The target is an oxidoreductase FAD/NAD(P)-binding domain-containing protein from the fungus Penicillium vulpinum, or possibly one domain of it.

Target sequence: MWYTKGHFRKIGMVAGGTGVMPMYQLIRAICENDTGTTEVSLLYANRSESDILLCGELERFARQYAKNFRLRYILDSAPEGWTYGSGYVDRTVLAEQLPALSPDTKVMLCGPPGMVNATKKNLFALSIAKPG

The binder is an 88-residue minibinder that starts as: GSSVRIEVEIEGNVGVITLELDEDAEGEREEIREAAKELREALRKVIIGLRPKKDPSPESMERLGPLFREALRLLDEELEKVREALEQ

Predicted structure:
Amino acid sequence: MWYTKGHFRKIGMVAGGTGVMPMYQLIRAICENDTGTTEVSLLYANRSESDILLCGELERFARQYAKNFRLRYILDSAPEGWTYGSGYVDRTVLAEQLPALSPDTKVMLCGPPGMVNATKKNLFALSIAKPG
Amino acid sequence: GSSVRIEVEIEGNVGVITLELDEDAEGEREEIREAAKELREALRKVIIGLRPKKDPSPESMERLGPLFREALRLLDEELEKVREALEQ
Repeated sequence: MWYTKGHFRKIGMVAGGTGVMPMYQLIRAICENDTGTTEVSLLYANRSESDILLCGELERFARQYAKNFRLRYILDSAPEGWTYGSGYVDRTVLAEQLPALSPDTKVMLCGPPGMVNATKKNLFALSIAKPG
Repeated sequence: GSSVRIEVEIEGNVGVITLELDEDAEGEREEIREAAKELREALRKVIIGLRPKKDPSPESMERLGPLFREALRLLDEELEKVREALEQ
């Protein structure tokens, strides 16, 4: 087993574009091997619906492993009838969609450099704002 | 040439390890271990980021999964050492 069961209780993931690819492998392993002990929340950002990779697989896992895996898309340009989020990944979205930032939470970021840099800054700001 | 740049940033109780990668990211295990040791000071909240230097294909990004997993494993090893020390 490539991860140790119980070491990460809550994992927040922010992926952009192709950055979902390394995350999907971890999501699959957790869902298939860590029943109910590790929670994974994926916020997957793309410019448009057509840029979403692995959408069939991700949505199937979200239905099949709802106890372990929560999926949220966010699109810059959402089509009509879109039922997930639209707009930018900002501080408010991160605070709402990721697990509470605590010692039991790990956050993974992967995607375009601009997204990684901006998200890192926002997560620092959220973490520091709760020092007490 | 091919390289991995590893950045560690610590502010308060939050640590971030950022892996800025070319497609040939093999062999960076010792650098990841050193970055994980620096994250011991954070102890509370850890962020691991991959920041590609160029626009990689899905296949190239999939190859980076093992690097993510190795970073998580090394981080967990270092945090476990801290937890053990705090229980003394």

The site on the target centres on a strand running from Thr105 to Cys110. Around it lie a helical stretch from Thr18 to Leu26, another helix carrying Lys120, Leu123 and Phe124, and a loop at Leu101 to Pro103. Nothing here is measured experimentally: structures and binding effects alike are computational predictions.

Each design makes a few replacements in the template, meaning the best design so far. The first template is the starting sequence, which the modelling cannot place on the target with confidence.

## Design 1: I47E, P58A, E62Q

As a result of I47E, P58A and E62Q, predicted affinity is lost. The binder's third strand trades hydrophobic Ile47 for a charge, while its second helix loses a proline and an acid. Neither version has a reliable placement, so contacts cannot explain the drop.

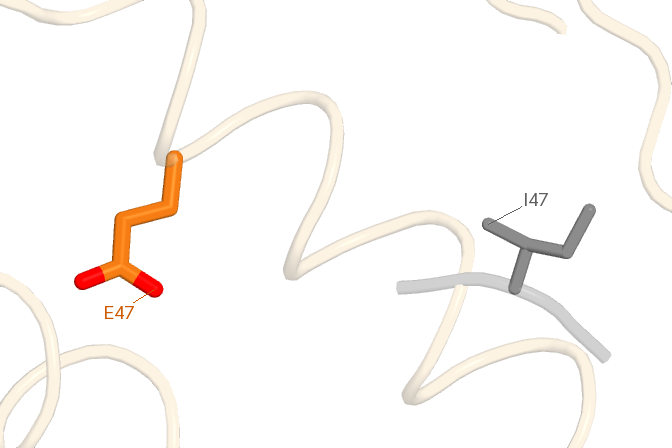
I47E, with the old binder overlaid on the new pose and no target residue near enough to draw; close-ups show old side chains in gray, new ones in orange and target residues in blue. Here and below, any dashes link polar atoms that lie close in one sampled model; some don't hold up in repeat predictions, and the text doesn't count them.

## Design 2: E11R, F68Y

The E11R, F68Y variant's affinity is estimated to be lower than the template's. One replacement reverses a charge on the binder's first strand, and the other adds a hydroxyl to a ring on its second helix. The binding geometry stays uncertain, as does the cause.

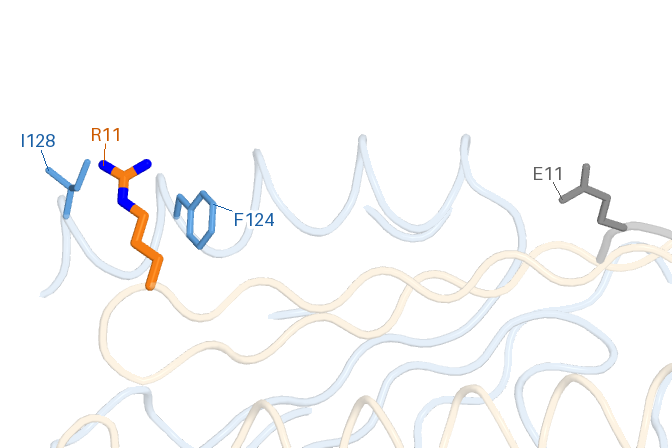
E11R near target Phe124 and Ile128, with the old binder overlaid on the new pose.

## Design 3: E7D, P52N, P56Y

Of the template and the E7D, P52N, P56Y variant, the better predicted binder is the template. An acid on the first strand is shortened, and prolines leave the third strand and the following loop. That could loosen the backbone, but there is no dependable complex to check.

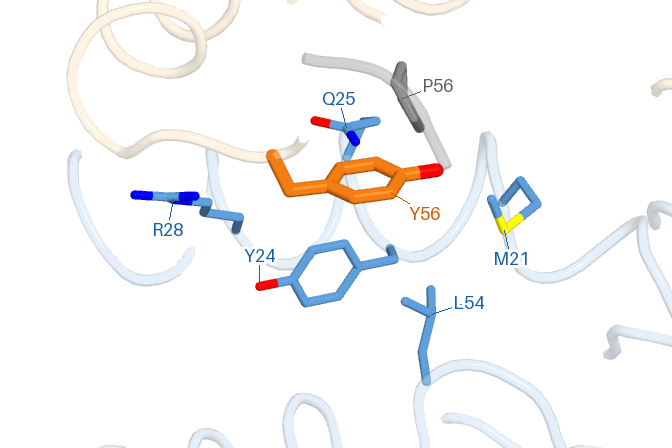
P56Y near target Met21, Tyr24 and Gln25, with the old binder overlaid on the new pose.

## Design 4: V46T, P58L, R83Q

What V46T, P58L and R83Q produce is weaker predicted binding. The third strand becomes more polar, and the second helix loses a proline and a positive charge. The binder still finds no convincing position, so the starting sequence remains the template.

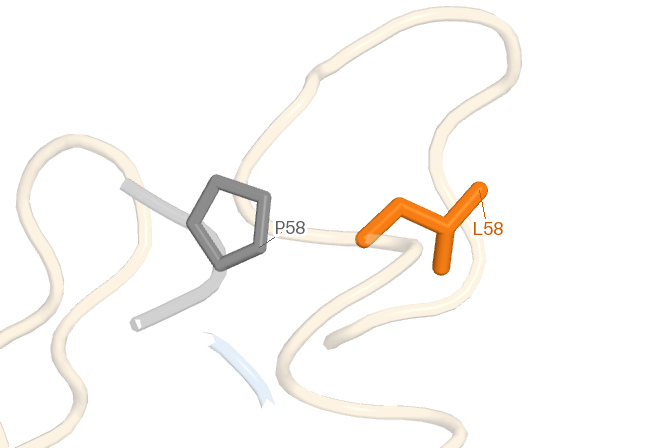
P58L, with the old binder overlaid on the new pose and no target residue near enough to draw.

## Design 5: E28L, L43A, K45F

With E28L, L43A and K45F, predicted affinity rises sharply, and a well-defined complex appears. Phe45, on the binder's third strand, lies against target Leu101, Ser102 and Pro103. A ring plausibly suits the leucine and proline better than a charged lysine does. Leu28 in the first helix and Ala43 in a loop make no lasting target contact, though they may help through the fold, so Phe45 cannot take sole credit.

The binder's third strand now pairs with the target's strand through backbone hydrogen bonds, and its second helix covers the surface around target Pro22 and Met108. This design becomes the template, and all three replacements carry forward.

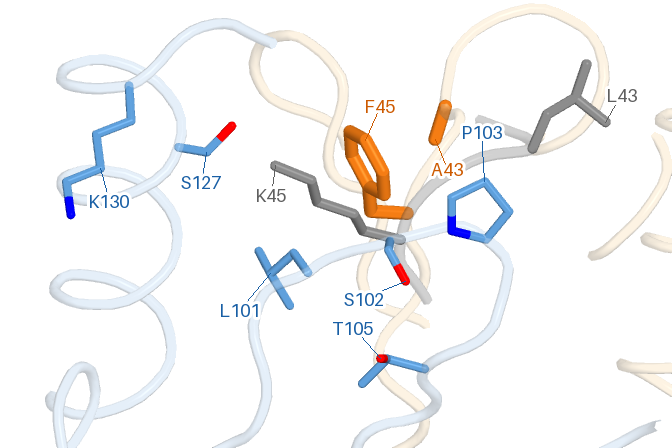
K45F and L43A near target Leu101, Ser102, Pro103 and Thr105.

## Design 6: R44H, F68R, R69G

The R44H, F68R, R69G variant's affinity is estimated to be far below the template's. On the binder's second helix, Phe68 nestles against target Pro22, Met23 and Met108, whereas arginine keeps only Pro22. Binder Arg69 rests on target Trp2 and Leu26, but glycine merely grazes Pro22 and Gln25.

Putting a charge on a greasy patch while stripping the neighbouring side chain is probably costly. Loop residue His44 gains a faint touch on target Ser102 and Pro103, and binder Asp76 gains a salt bridge to target Arg9 while leaving Phe8, but these gains do not compensate.

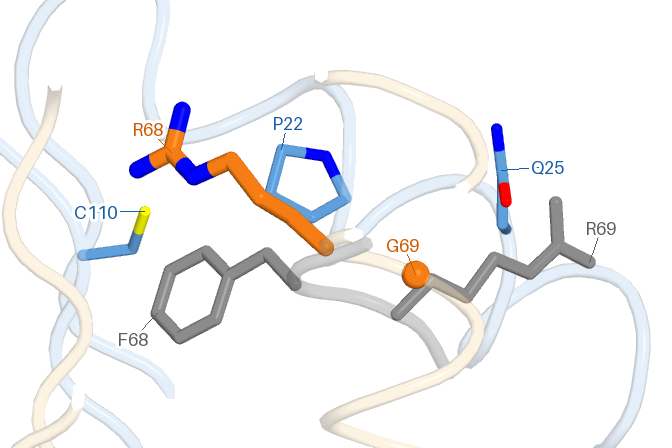
F68R and R69G near target Pro22, Gln25 and Cys110, with the old binder overlaid on the new pose.

## Design 7: M61K, D76L

Between the template and the M61K, D76L variant, the template is predicted to bind much better. Met61, on the second helix, fits against target Thr18, Met21 and Pro22, while lysine only brushes Thr18. Further along, Leu76 gives up aspartate's salt bridge to target Lys106, keeps Phe8 and adds Leu26 and Met108.

The binder shifts. Its Arg51 reaches target Pro113, but its Leu50 leaves Pro22, and its Pro56 and Pro58 leave Thr18. Lysine's charge may unseat this end of the helix, though Leu76 could also drive the move.

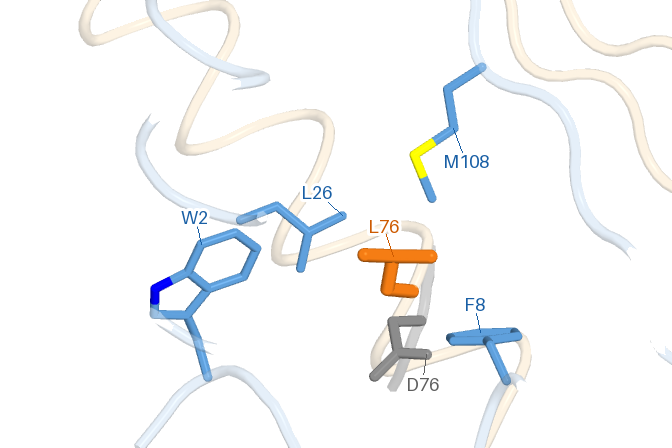
D76L near target Trp2, Phe8, Leu26 and Met108, with the old binder overlaid on the new pose.

## Design 8: V16A, L72Q, R83Q

Together, V16A, L72Q and R83Q produce weaker modelled binding. Val16, on the binder's second strand, contacts target Lys120 and Phe124, and the smaller alanine reaches only Phe124. On the second helix, Leu72 sits among target Trp2, Phe8, Lys106 and Met108, and polar glutamine loses the two aromatic partners. Gln83 just skims target His7.

New hydrogen bonds form to target Lys120 and Gln25, while contacts with Val107 and Phe8 disappear elsewhere. The polar gains apparently do not repay the lost hydrophobic packing.

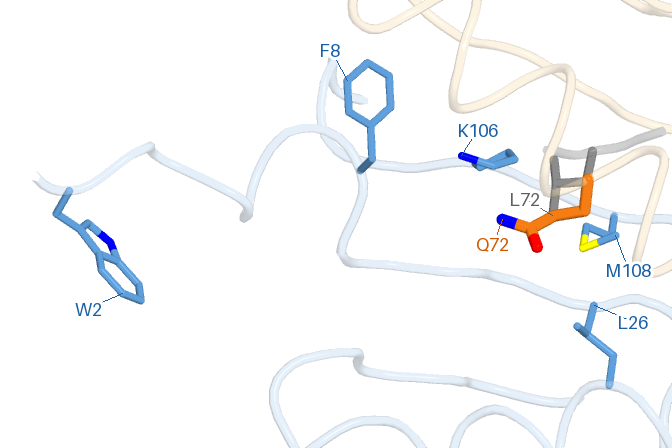
L72Q among target Trp2, Phe8, Leu26, Lys106 and Met108.

## Design 9: I47M, S57L

As a result of I47M and S57L, much of the predicted affinity is lost. In the template, the binder's strand residue Ile47 tucks against target Val107, Leu109 and Leu123, and loop residue Ser57 lightly touches Thr18. The variant can no longer be placed reliably. Flexible methionine may support the strand less well, or leucine may crowd the loop, but the two effects cannot be separated.

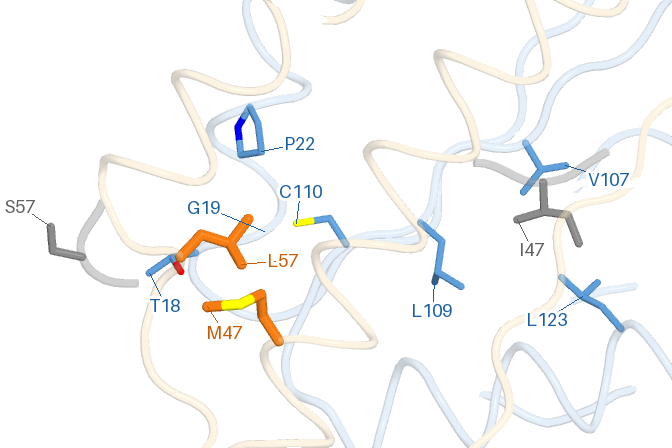
I47M and S57L near target Thr18, Val107, Leu109 and Leu123, with the variant overlaid on the earlier design's pose.

## Design 10: L50Y, E62D, R69K

Affinity for the L50Y, E62D, R69K variant is estimated to be much lower than the template's. Tyr50, on the third strand, keeps leucine's backbone hydrogen bond with target Leu109 and its contact with Cys110, but loses Pro22. On the second helix, Asp62 retains target Met21 and adds hydrogen bonding to Gln25, while Lys69 covers Trp2 and Leu26 as arginine does.

A poor fit for the bulkier tyrosine is one possibility, but the contacts hardly account for so large a drop.

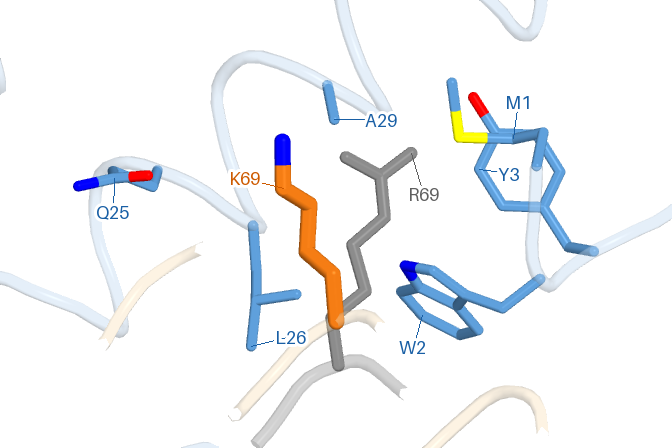
R69K near target Trp2, Tyr3, Gln25 and Leu26.

## Design 11: F45V, I48T

Of the template and the F45V, I48T variant, the template is by far the better predicted binder. Both replacements fall on the binder's third strand. Valine loses Phe45's hold on the target's Leu101 to Pro103 loop and only grazes Thr105. Ile48 makes backbone hydrogen bonds with target Val107 and Leu109 and leans on Met108, whereas threonine is left with a faint touch on Leu109.

The binder moves, gaining a contact with target Phe124 but losing others with Trp2 and Phe8. Backbone pairing seems to depend on the side chains that hold the strand in place.

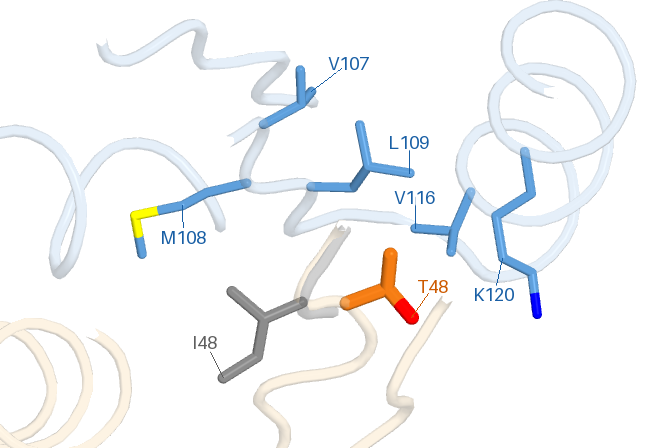
I48T beside target Val107, Met108 and Leu109.

## Design 12: V16L, L72H, D76Q

What V16L, L72H and D76Q produce is much weaker predicted binding. Leu16 keeps target Lys120 but loses Phe124, so a longer side chain buys no extra reach on the second strand. On the second helix, His72 keeps target Met108 and finds Leu26, but loses Trp2, Phe8 and Lys106. Gln76 gives up Phe8 and the salt bridge, scarcely meeting Lys106. Each replacement loses an aromatic partner, which may be the shared cost.

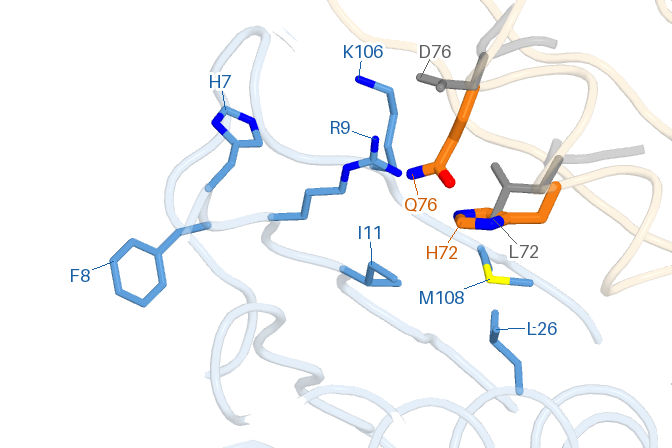
L72H and D76Q near target Phe8, Leu26, Lys106 and Met108.

## Design 13: I48V, P58L, P66H

With I48V, P58L and P66H, predicted affinity falls. Val48 preserves the strand pairing but, one carbon shorter, misses target Met108. Pro58, early in the second helix, sits against target Thr18, Met21 and Leu53, while leucine makes no stable contact. His66 reduces proline's contact with target Gln25 to a light touch.

Binder Pro56 also loses its backbone hydrogen bond to target Thr18, and binder Glu62 leaves Met21. The prolines may shape this part of the binder to fit.

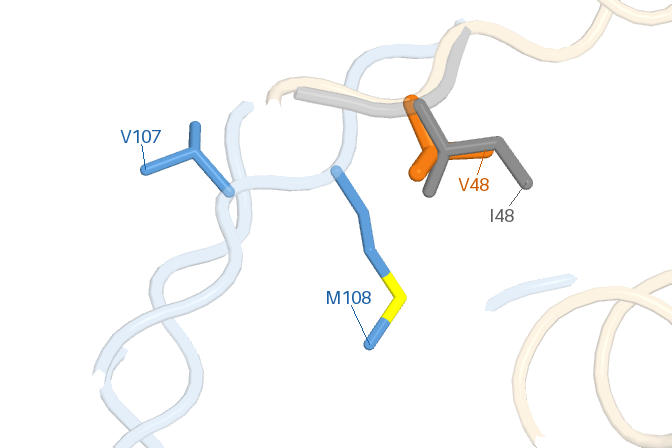
I48V beside target Val107 and Met108.

## Design 14: I47Y, L72V, R73V

The I47Y, L72V, R73V variant's affinity is estimated to be close to the template's. Tyr47 keeps target Val107 and Leu123, trading Leu109 for a hydrogen bond to Ser127. Val72 retains target Phe8 and Met108 but loses Trp2 and Lys106. Its helix neighbour Val73 only brushes Trp2, which arginine lies against, and Phe8.

Elsewhere, binder Glu9 meets target Phe124 and binder Thr18 hydrogen bonds to Lys120. Gains and losses may cancel, and the template stays as it is.

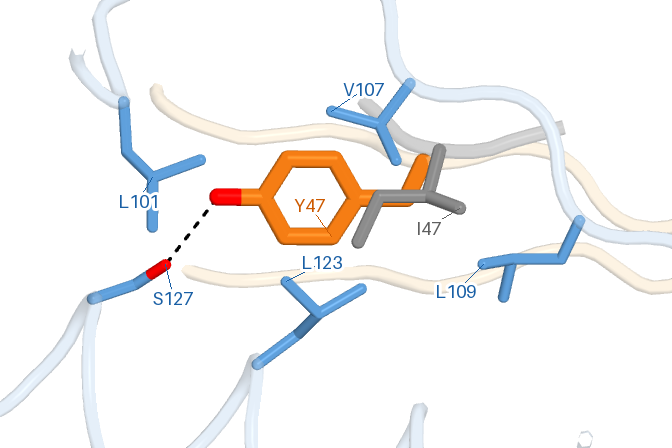
I47Y among target Val107, Leu109, Leu123 and Ser127.

## Design 15: E62R, G65P, R69N

Between the template and the E62R, G65P, R69N variant, predictions strongly favor the template. Along its second helix, Glu62 contacts target Met21, Gly65 sits lightly by Pro22 and Gln25, and Arg69 covers Trp2 and Leu26. The variant has no trustworthy binding geometry. A proline placed directly before Pro66 could distort the helix, though the charge reversal and the shorter asparagine may also matter.

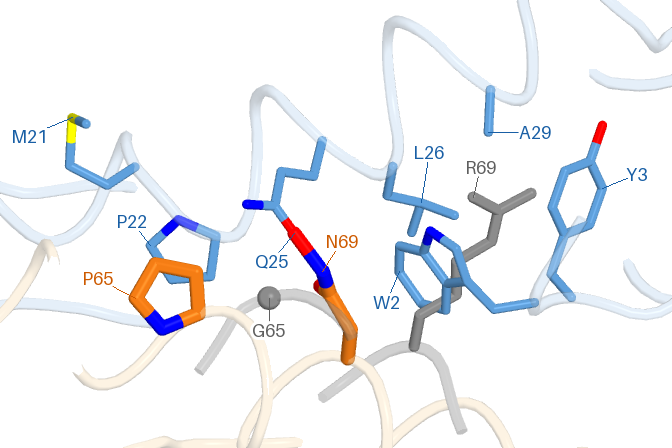
R69N and G65P near target Trp2, Pro22, Gln25 and Leu26, with the variant overlaid on the earlier design's pose.

## Design 16: R73I, D76E

What R73I and D76E produce is tighter predicted binding. Both sit on the second helix. Ile73 touches target Trp2 more lightly than arginine does, and Glu76 has no persistent contact, giving up Phe8 and the salt bridge to Lys106.

The contacts do not explain the gain. Glutamate generally suits a helix better than aspartate, so the benefit may lie within the binder. Both replacements are kept.

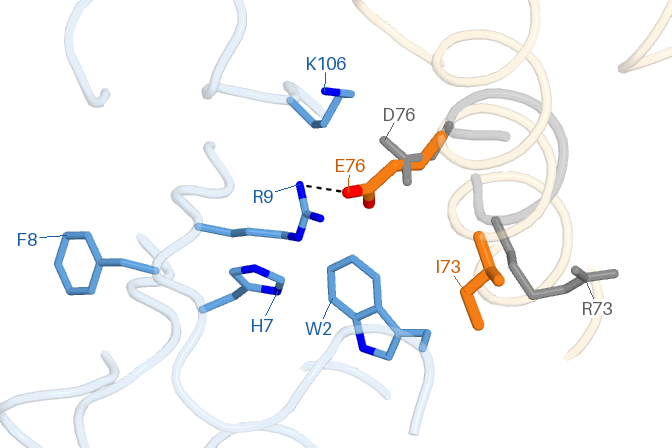
D76E and R73I near target Trp2, Phe8, Arg9 and Lys106.

## What this target wants

The best design overall is design 16, which carries E28L, L43A, K45F, R73I and D76E. It has a confidently modelled interface and is predicted to bind far better than the start.

Final sequence: GSSVRIEVEIEGNVGVITLELDEDAEGLREEIREAAKELREAARFVIIGLRPKKDPSPESMERLGPLFREALILLEEELEKVREALEQ

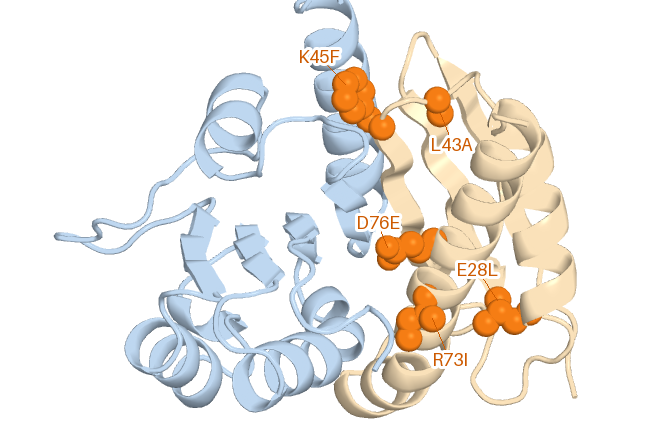
The final complex, with the target in pale blue, the binder in pale orange and side chains that differ from the start as orange spheres.

The predictions favor a binder strand that pairs with target Val107 and Leu109, using the backbone of Ile48 and Leu50 and hydrophobic side chains around it. That means a ring at 45 for the Leu101 loop, isoleucine at 47 (tyrosine appears tolerable), isoleucine at 48 for Met108, and leucine at 50 for Pro22 and Cys110. On the neighbouring strands, binder Glu11, Val14 and Val16 cover target Phe124, and Glu9 forms a salt bridge with Lys120.

They also favor a largely nonpolar face on the second helix. Binder Pro58 and Met61 sit at target Thr18, supported by the backbone of Pro56, while Phe68 spans Pro22, Met23 and Met108. Arg69 reaches target Leu26, and position 72 suits an aliphatic side chain against Met108. The salt bridge from position 76 appears dispensable, and binder Arg83 remains near the like-charged target Lys106.

Since replacements always come in groups, the cautions are inferences. The predictions argue against charges at binder positions 61 and 68, polar residues at 48 and 72, shrinking 45 or 48, and disturbing the prolines and glycine early in the second helix. They give little reason to trade close hydrophobic packing for extra hydrogen bonds.